Client: How does a small protein grip a site where aromatic and aliphatic side chains on beta strands lie beside glycine-rich loops? My target is the small subunit of molybdopterin converting factor from Gammaproteobacteria, and I have a 93-residue minibinder.

The target sequence: MPEITLKLFASLAKVGPENIGGEIRKIPLQTGDTITSIAERADLSGKNLHLVILNGTYIDKDKRSSTQLSDGDTLSLWPPVVGG

The starting binder: QSKLERALTTIPETFAKAGFKVEPFLSGKEPSELIITAPRLPAAIRRLLRIARELVKRYPKVIEEVRMSPSSSKSVELRIRRNLKATDDDFVN

A model of the two together, with the target as the first chain:
């Protein structure tokens, strides 16, 4: 089954001893999935993401809905950083 | 929001936004190294090292070690090992 690896950092990760430092999920890939559609299916709002790295490459906010994913991709997501 | 979490976001972000390939710090099940891959070109290596030096100055209690090695004939890897014992108490205002 096609799938991607989703790495969730900081407050996006569920709290627990198994998720110290971050959370890793395997997400089934559907045809046409983009960063935005993966985030929605993972119950994450695209508007609440700050740093997005796909296979080591930074993806700017305006590219998220047009960046399609492939089988075996690794997507790393961080939430907004609060503070001045 | 934790100052430690902010640092652990800013370090990979700075390299990634500079255009380098970044494998971010992993969860507690794997070695806590950030891996940055750059072309084996003098200008790229100078940029990579400049960013690393600035981040070490900014986060001296979070970054435990920085080392560089070849990864192929055309690329180098910079590895930044985080201090696993760093806490929010290690930050100065």
């Amino acid at each position: 089954m096609p799938e991607i690896t989703l790495k969730l950092f900081a407050s996006l990760a569920k709290v627990g001893p198994e998720n110290i430092g971050g959370e890793i999920r395997k997400i089934p890939l559907q045809t046409g999935d983009t960063i935005t559609s993966i985030a929605e299916r993972a119950d994450l709002s695209g508007k609440n993401l700050h740093l997005v790295i796909l296979n080591g490459t930074y993806i700017d906010k305006d590219k998220r809905s047009s960046t399609q994913l492939s089988d075996g991709d690794t997507l790393s997501l961080w939430p907004p950083v609060v503070g001045g | 929001q934790s100052k430690l979490e902010r640092a652990l976001t800013t370090i990979p972000e700075t390299f990634a936004k500079a255009g380098f390939k970044v494998e971010p710090f992993l969860s507690g099940k794997e070695p806590s190294e950030l891996i940055i891959t750059a072309p084996r070109l003098p200008a790229a290596i100078r940029r990579l090292l400049r960013i690393a030096r600035e981040l070490v100055k900014r986060y001296p209690k979070v970054i435990e070690e920085v080392r560089m090695s070849p990864s192929s004939s055309k690329s180098v890897e910079l590895r930044i090992r985080r201090n696993l014992k760093a806490t929010d108490d290690d930050f100065v205002n």

Consultant: It has to cover the greasy surface while giving buried polar groups hydrogen-bond partners. Every structure and outcome here is a computed prediction, with no lab measurement behind it. Initially, the binder's first helix lies across target His50, Leu51, Ile53 and Trp78, and its first strand makes a backbone hydrogen bond with target Gly56.

Client: All my mutations are in the binder. Does the variant with aspartate in place of Glu13 and leucine in place of Val22 gain or lose affinity?

Consultant: It loses a great deal of predicted affinity. Binder Glu13 hydrogen-bonds to target His50 and binder Val22 rests on target Ile53, but the variant has no reliable placement. Shorter reach or added bulk could be responsible.

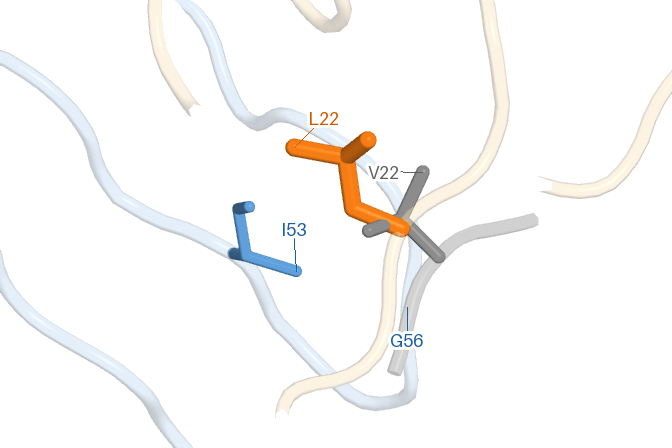
Leucine (orange) in place of binder Val22 (gray), with target Ile53 and Gly56 (blue). In every panel, a dashed line is a polar contact in that particular model; the text counts only contacts that most of the models share.

Client: Would alanine in place of Glu5, phenylalanine in place of Glu13 and asparagine in place of Ser27 strengthen or weaken binding?

Consultant: They are predicted to weaken it greatly, leaving no convincing complex. Phenylalanine cannot reproduce glutamate's hydrogen bond to target His50, which may contribute.

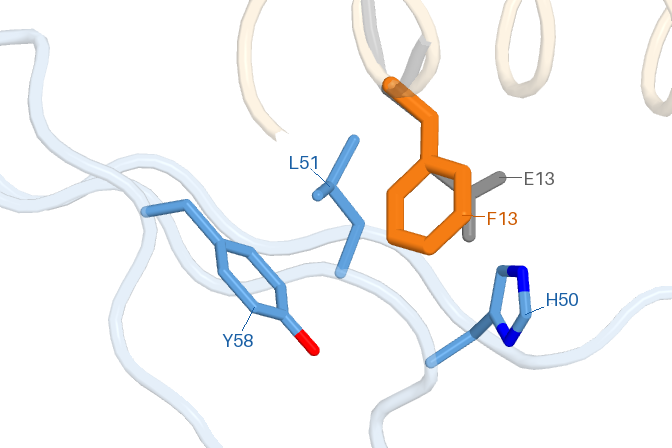
Phenylalanine in place of binder Glu13, with target His50, Leu51 and Tyr58.

Client: How does threonine in place of Pro12, with isoleucine in place of Leu26, stack up against the best design so far?

Consultant: Ahead in predicted binding, so both carry forward. Threonine settles against target Trp78, which proline only grazes, and may suit the helix better. Isoleucine, like leucine, just brushes target Lys7, and also skims target Gly21. Neither mutation can take sole credit.

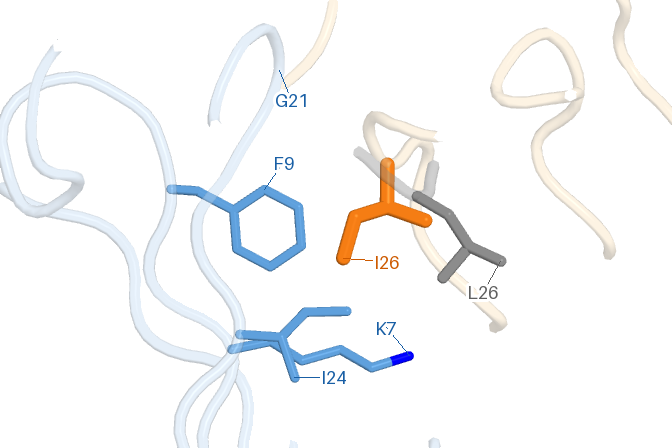
Isoleucine in place of binder Leu26, with target Lys7, Phe9, Gly21 and Ile24.

Client: Is tyrosine in place of Arg6, with leucine in place of Ala16, better, worse or the same for binding?

Consultant: Far worse, as modelled. Tyrosine adds contact with target Gly83 and leucine with target Tyr58, but binder Lys17 loses that same Tyr58 and binder Val22 loses target Ile53. Leucine may crowd out its neighbours.

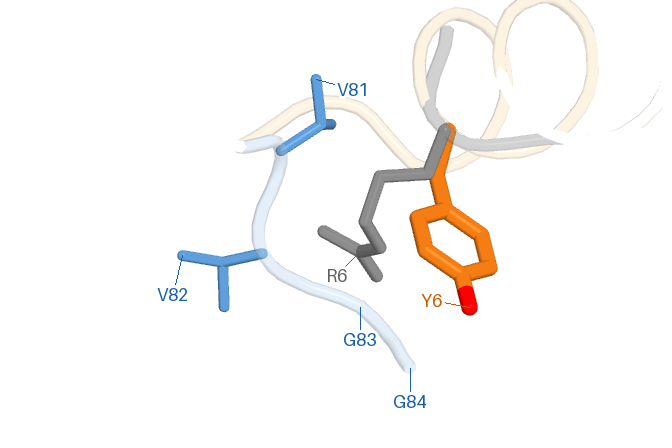
Tyrosine in place of binder Arg6, with target Val81, Val82, Gly83 and Gly84.

Client: With tyrosine in place of Thr9, would binding suffer?

Consultant: Yes, predicted binding suffers. Tyrosine keeps threonine's contact with target Trp78, reaches target Leu51 and Val81, and hydrogen-bonds to target His50. However, binder Glu13 stops packing against that histidine, so the ring may intrude on a better arrangement.

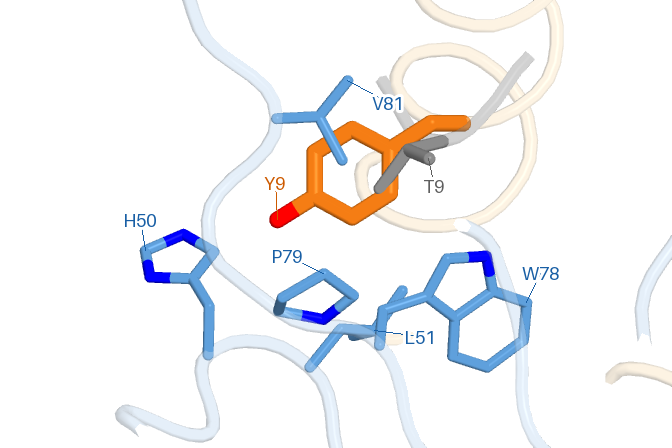
Tyrosine in place of binder Thr9, with target His50, Leu51, Trp78 and Val81.

Client: Tell me whether glutamate in place of Thr9, with phenylalanine in place of Glu13, gains or loses affinity.

Consultant: Computed affinity falls sharply, and no dependable pose emerges. Putting charge beside target Trp78 and removing the hydrogen bond to target His50 are both plausible costs.

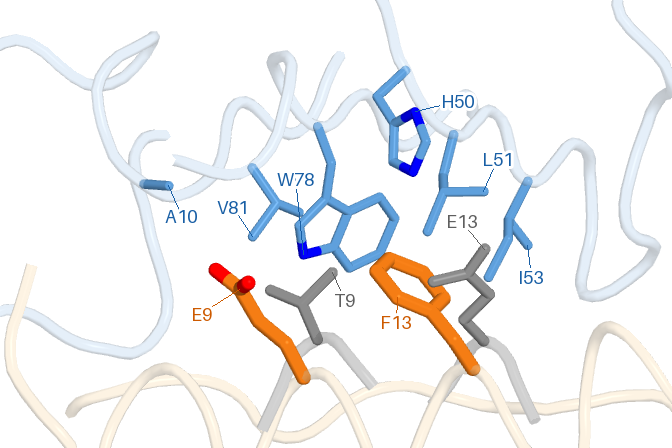
Glutamate in place of binder Thr9 and phenylalanine in place of Glu13, with target His50, Leu51 and Trp78.

Client: Do isoleucine in place of Thr9, glycine in place of Ser27 and phenylalanine in place of Met68 strengthen or weaken binding?

Consultant: They are predicted to weaken it. Isoleucine adds contact with target Val81, and binder position 68 stays off the interface. Glycine gives up serine's hydrogen bond to the backbone of target Ile20 and its packing there, which may outweigh the gain.

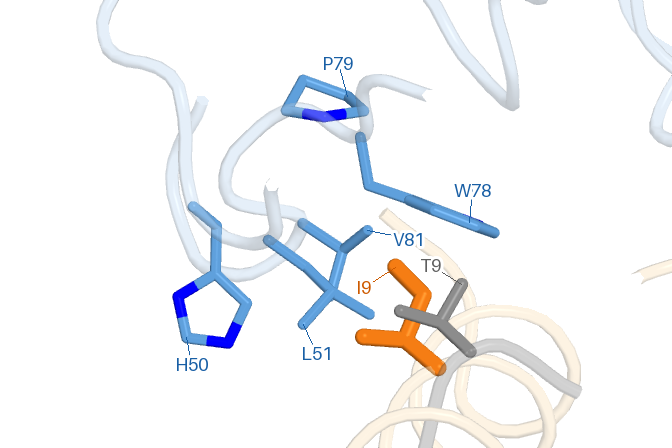
Isoleucine in place of binder Thr9, with target Leu51, Trp78 and Val81.

Client: Where does a variant with phenylalanine in place of Arg6, arginine in place of Ala16 and histidine in place of Phe25 stand?

Consultant: Far behind the best design so far in predicted binding, with its placement uncertain. A long, charged arginine probably fits poorly where alanine meets target Ile53, though the other mutations may matter too.

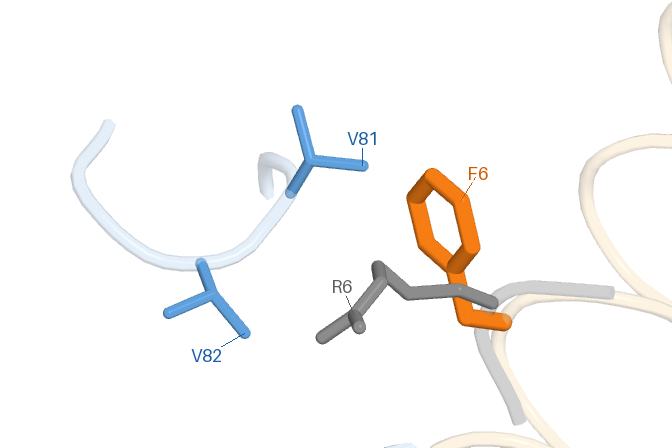
Phenylalanine in place of binder Arg6, overlaid on the earlier design's pose, with target Val81 and Val82.

Client: Is lysine in place of Glu13, with valine in place of Ile26, better, worse or the same?

Consultant: Far worse for predicted binding. The contacts do not explain it: lysine still hydrogen-bonds to target His50, and valine grazes the same residues as isoleucine. Charge reversal is one possible cause.

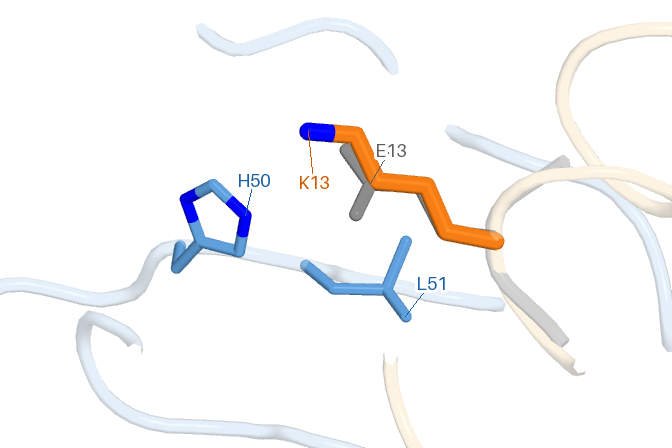
Lysine in place of binder Glu13, with target His50 and Leu51.

Client: Would binding suffer with histidine in place of Arg6 and serine in place of Ala16?

Consultant: Yes, it is expected to. The new residues still meet target Val81 and Ile53, respectively, so contacts reveal little. Serine's hydroxyl may be less welcome than alanine's methyl beside a hydrocarbon side chain.

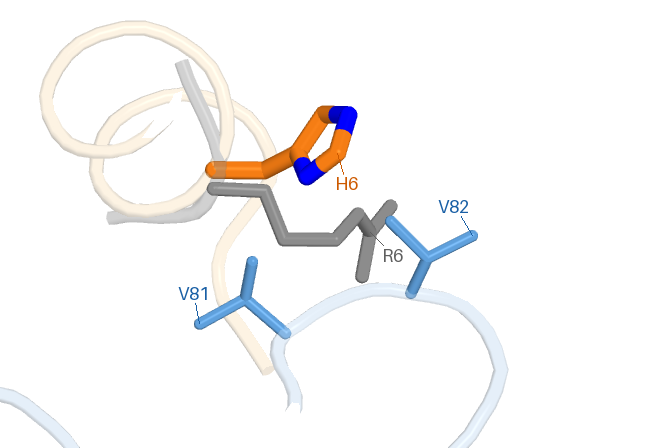
Histidine in place of binder Arg6, with target Val81 and Val82.

Client: With isoleucine in place of Thr12, tyrosine in place of Ala16 and phenylalanine in place of Val22, is affinity gained or lost?

Consultant: Much of the predicted affinity is lost, along with any clear pose. Binder Ala16 and Val22 both lean on target Ile53, where two aromatic rings probably lack room.

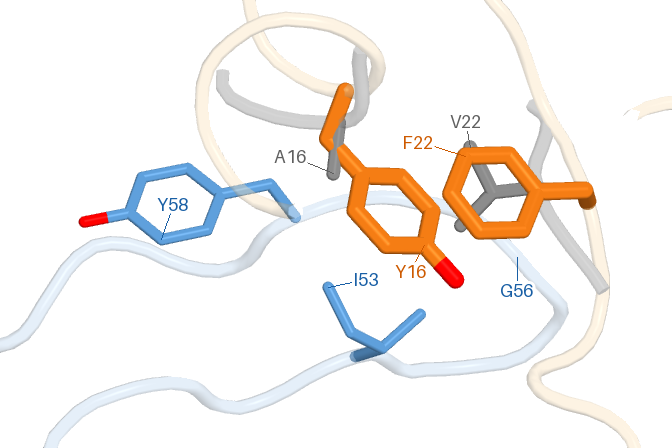
Tyrosine in place of binder Ala16 and phenylalanine in place of Val22, with target Ile53, Gly56 and Tyr58.

Client: Do alanine in place of Glu5, leucine in place of Ile26 and lysine in place of Glu54 strengthen or weaken binding?

Consultant: They are predicted to strengthen it, and all three are kept. The restored leucine now lies against target Phe9, and binder Leu4 reaches target Ile20. Alanine drops glutamate's contact with target Ala10, while binder position 54 has no steady partner. The new hydrophobic packing may help, but no mutation is isolated.

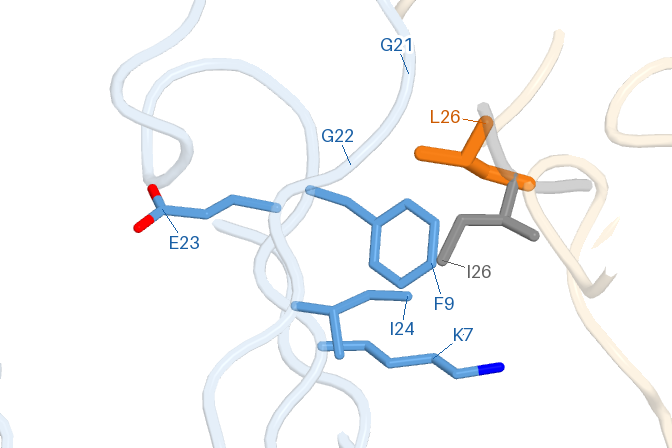
Leucine in place of binder Ile26, with target Lys7, Phe9 and Ile24.

Client: How does tyrosine in place of Ala16, with serine in place of Lys21, compare with the best design so far?

Consultant: Far behind in modelled binding, without a trustworthy pose. Tyrosine may overfill the space by target Ile53, and serine may miss lysine's contact with target Gly56.

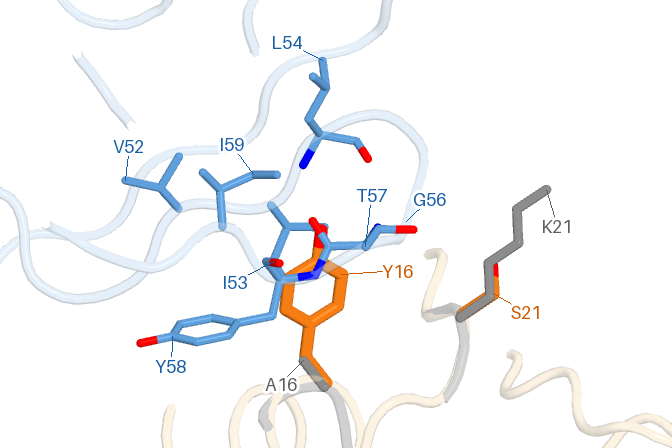
Tyrosine in place of binder Ala16 and serine in place of Lys21, overlaid on the earlier design's pose, with target Ile53, Gly56 and Tyr58.

Client: Is threonine in place of Phe20 better, worse or the same?

Consultant: Far worse, by prediction. Either side chain only skims target Gly56, yet binder Leu4 loses target Ile20. The ring may support the binder's own fold and so position other contacts.

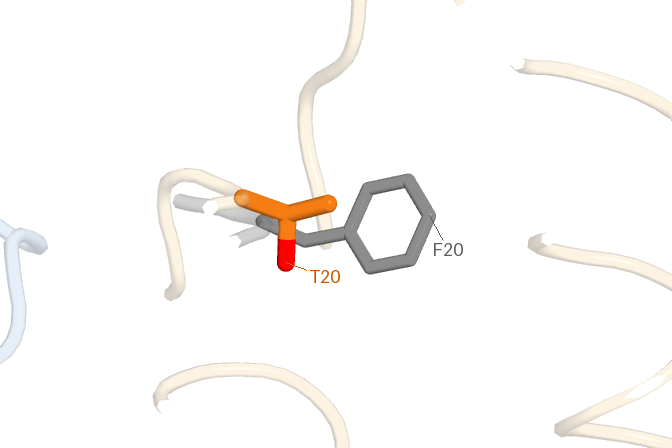
Threonine in place of binder Phe20, with no target residue close enough to draw.

Client: If I put isoleucine in place of Lys17 and methionine in place of Glu23, would binding suffer?

Consultant: Yes, predicted binding suffers badly, and the contacts leave the reason open. Isoleucine retains lysine's contact with target Tyr58, binder position 23 still has no steady partner, and binder Leu26 even gains target Lys7.

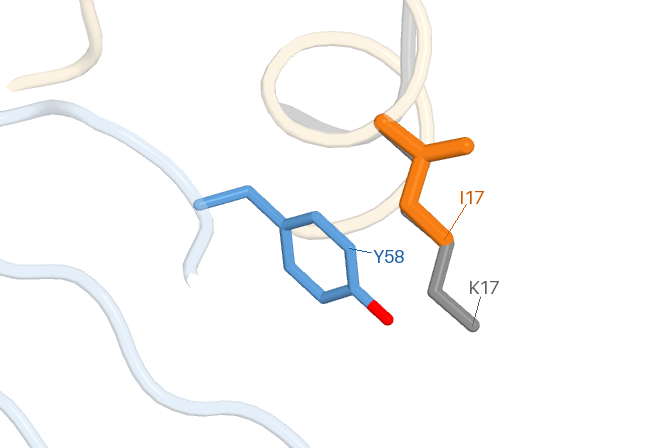
Isoleucine in place of binder Lys17, with target Tyr58.

Client: Does leucine in place of Arg6, with histidine in place of Glu13, gain or lose affinity?

Consultant: It loses heavily in computed affinity and finds no settled position. The original residues meet target Val81 and His50, respectively, so the helix may lose support at two points.

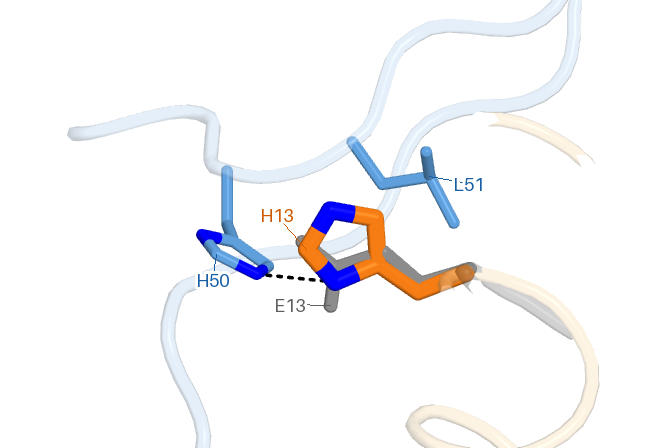
Histidine in place of binder Glu13, with target His50 and Leu51.

Client: Does glycine in place of Ser71 strengthen or weaken binding?

Consultant: It is predicted to strengthen it, and carries forward. Neither residue, in the binder's third strand, steadily touches the target, so contacts offer no explanation. An effect on backbone shape is possible.

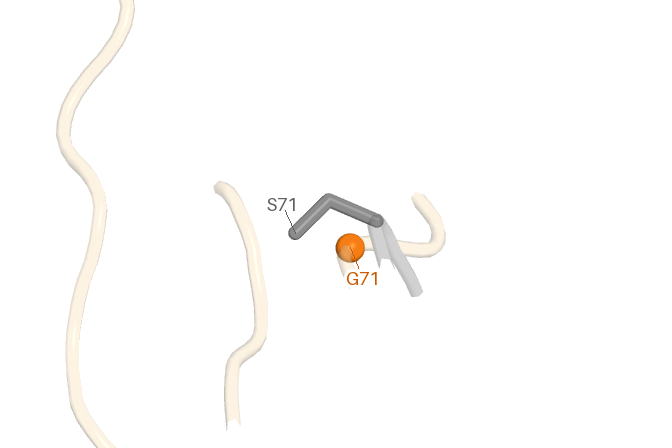
Glycine in place of binder Ser71, with no target residue near enough to show.

Client: How does leucine in place of Ala16, with phenylalanine in place of Lys17, stack up against the best design so far?

Consultant: Far behind in predicted binding. Both new side chains meet target Leu51 and Tyr58, but binder Glu13 stops packing against target His50 and binder Val22 loses target Ile53. Added bulk again seems to displace existing contacts.

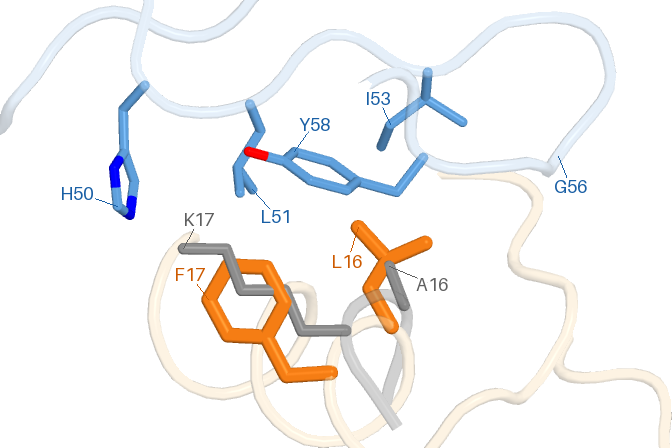
Leucine in place of binder Ala16 and phenylalanine in place of Lys17, with target Leu51, Ile53 and Tyr58.

Client: Is the variant with isoleucine in place of Leu26 and leucine in place of Pro31 better, worse or the same?

Consultant: Better for predicted binding, and both mutations are kept. The pose shifts, and isoleucine holds target Phe9 while adding target Lys7, Gly22, Glu23 and Ile24. Where proline has no steady contact, binder Leu31 meets target Phe9 and forms a backbone hydrogen bond with target Ile20. Unlike proline, leucine has a backbone NH, which may help the binder's second strand pair with this loop, though the two mutations are not separated. Binder Ser2 and Pro24 also gain hydrogen bonds, to target Asn19 and Lys7 respectively.

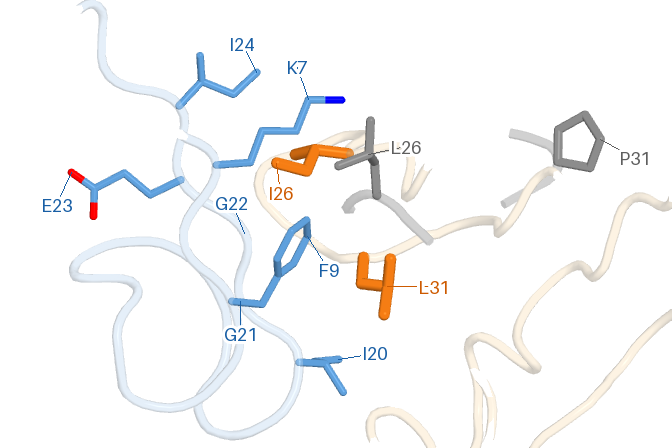
Isoleucine in place of binder Leu26 and leucine in place of Pro31, with target Lys7, Phe9, Ile20 and Ile24.

Client: Which design is best overall?

Consultant: That one, with a confidently modelled interface and far better predicted binding than the start. It differs by binder Ala5, Thr12, Ile26, Leu31, Lys54 and Gly71.

Its sequence: QSKLARALTTITETFAKAGFKVEPFISGKELSELIITAPRLPAAIRRLLRIARKLVKRYPKVIEEVRMSPGSSKSVELRIRRNLKATDDDFVN

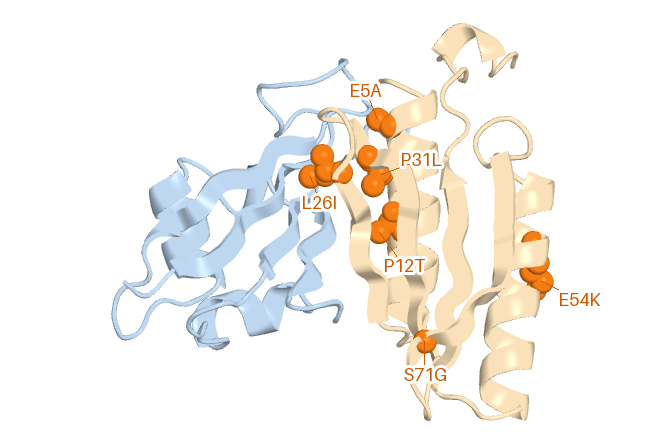
The whole final complex, with the target pale blue, the binder pale orange and side chains that differ from the start as orange spheres.

Client: What does this target want from a binder?

Consultant: The predictions favor compact side chains along the binder's helix: Thr9 and Thr12 against target Trp78, and Ala16 against target Ile53. Around them, they favor keeping long polar residues, with binder Glu13 at target His50, binder Arg6 by target Val81 and binder Lys17 on target Tyr58. On the strands they favor aliphatic side chains and backbone pairing: binder Val22 at target Ile53 and Gly56, and binder Ile26 and Leu31 over target Phe9 and the nearby loop.

Much of this rests on combined mutations, but single changes support binder Phe20, binder Gly71 and threonine over tyrosine at binder position 9. The predictions argue against enlarging binder Ala16 or Val22, replacing binder Glu13, or adding contacts that displace those already there.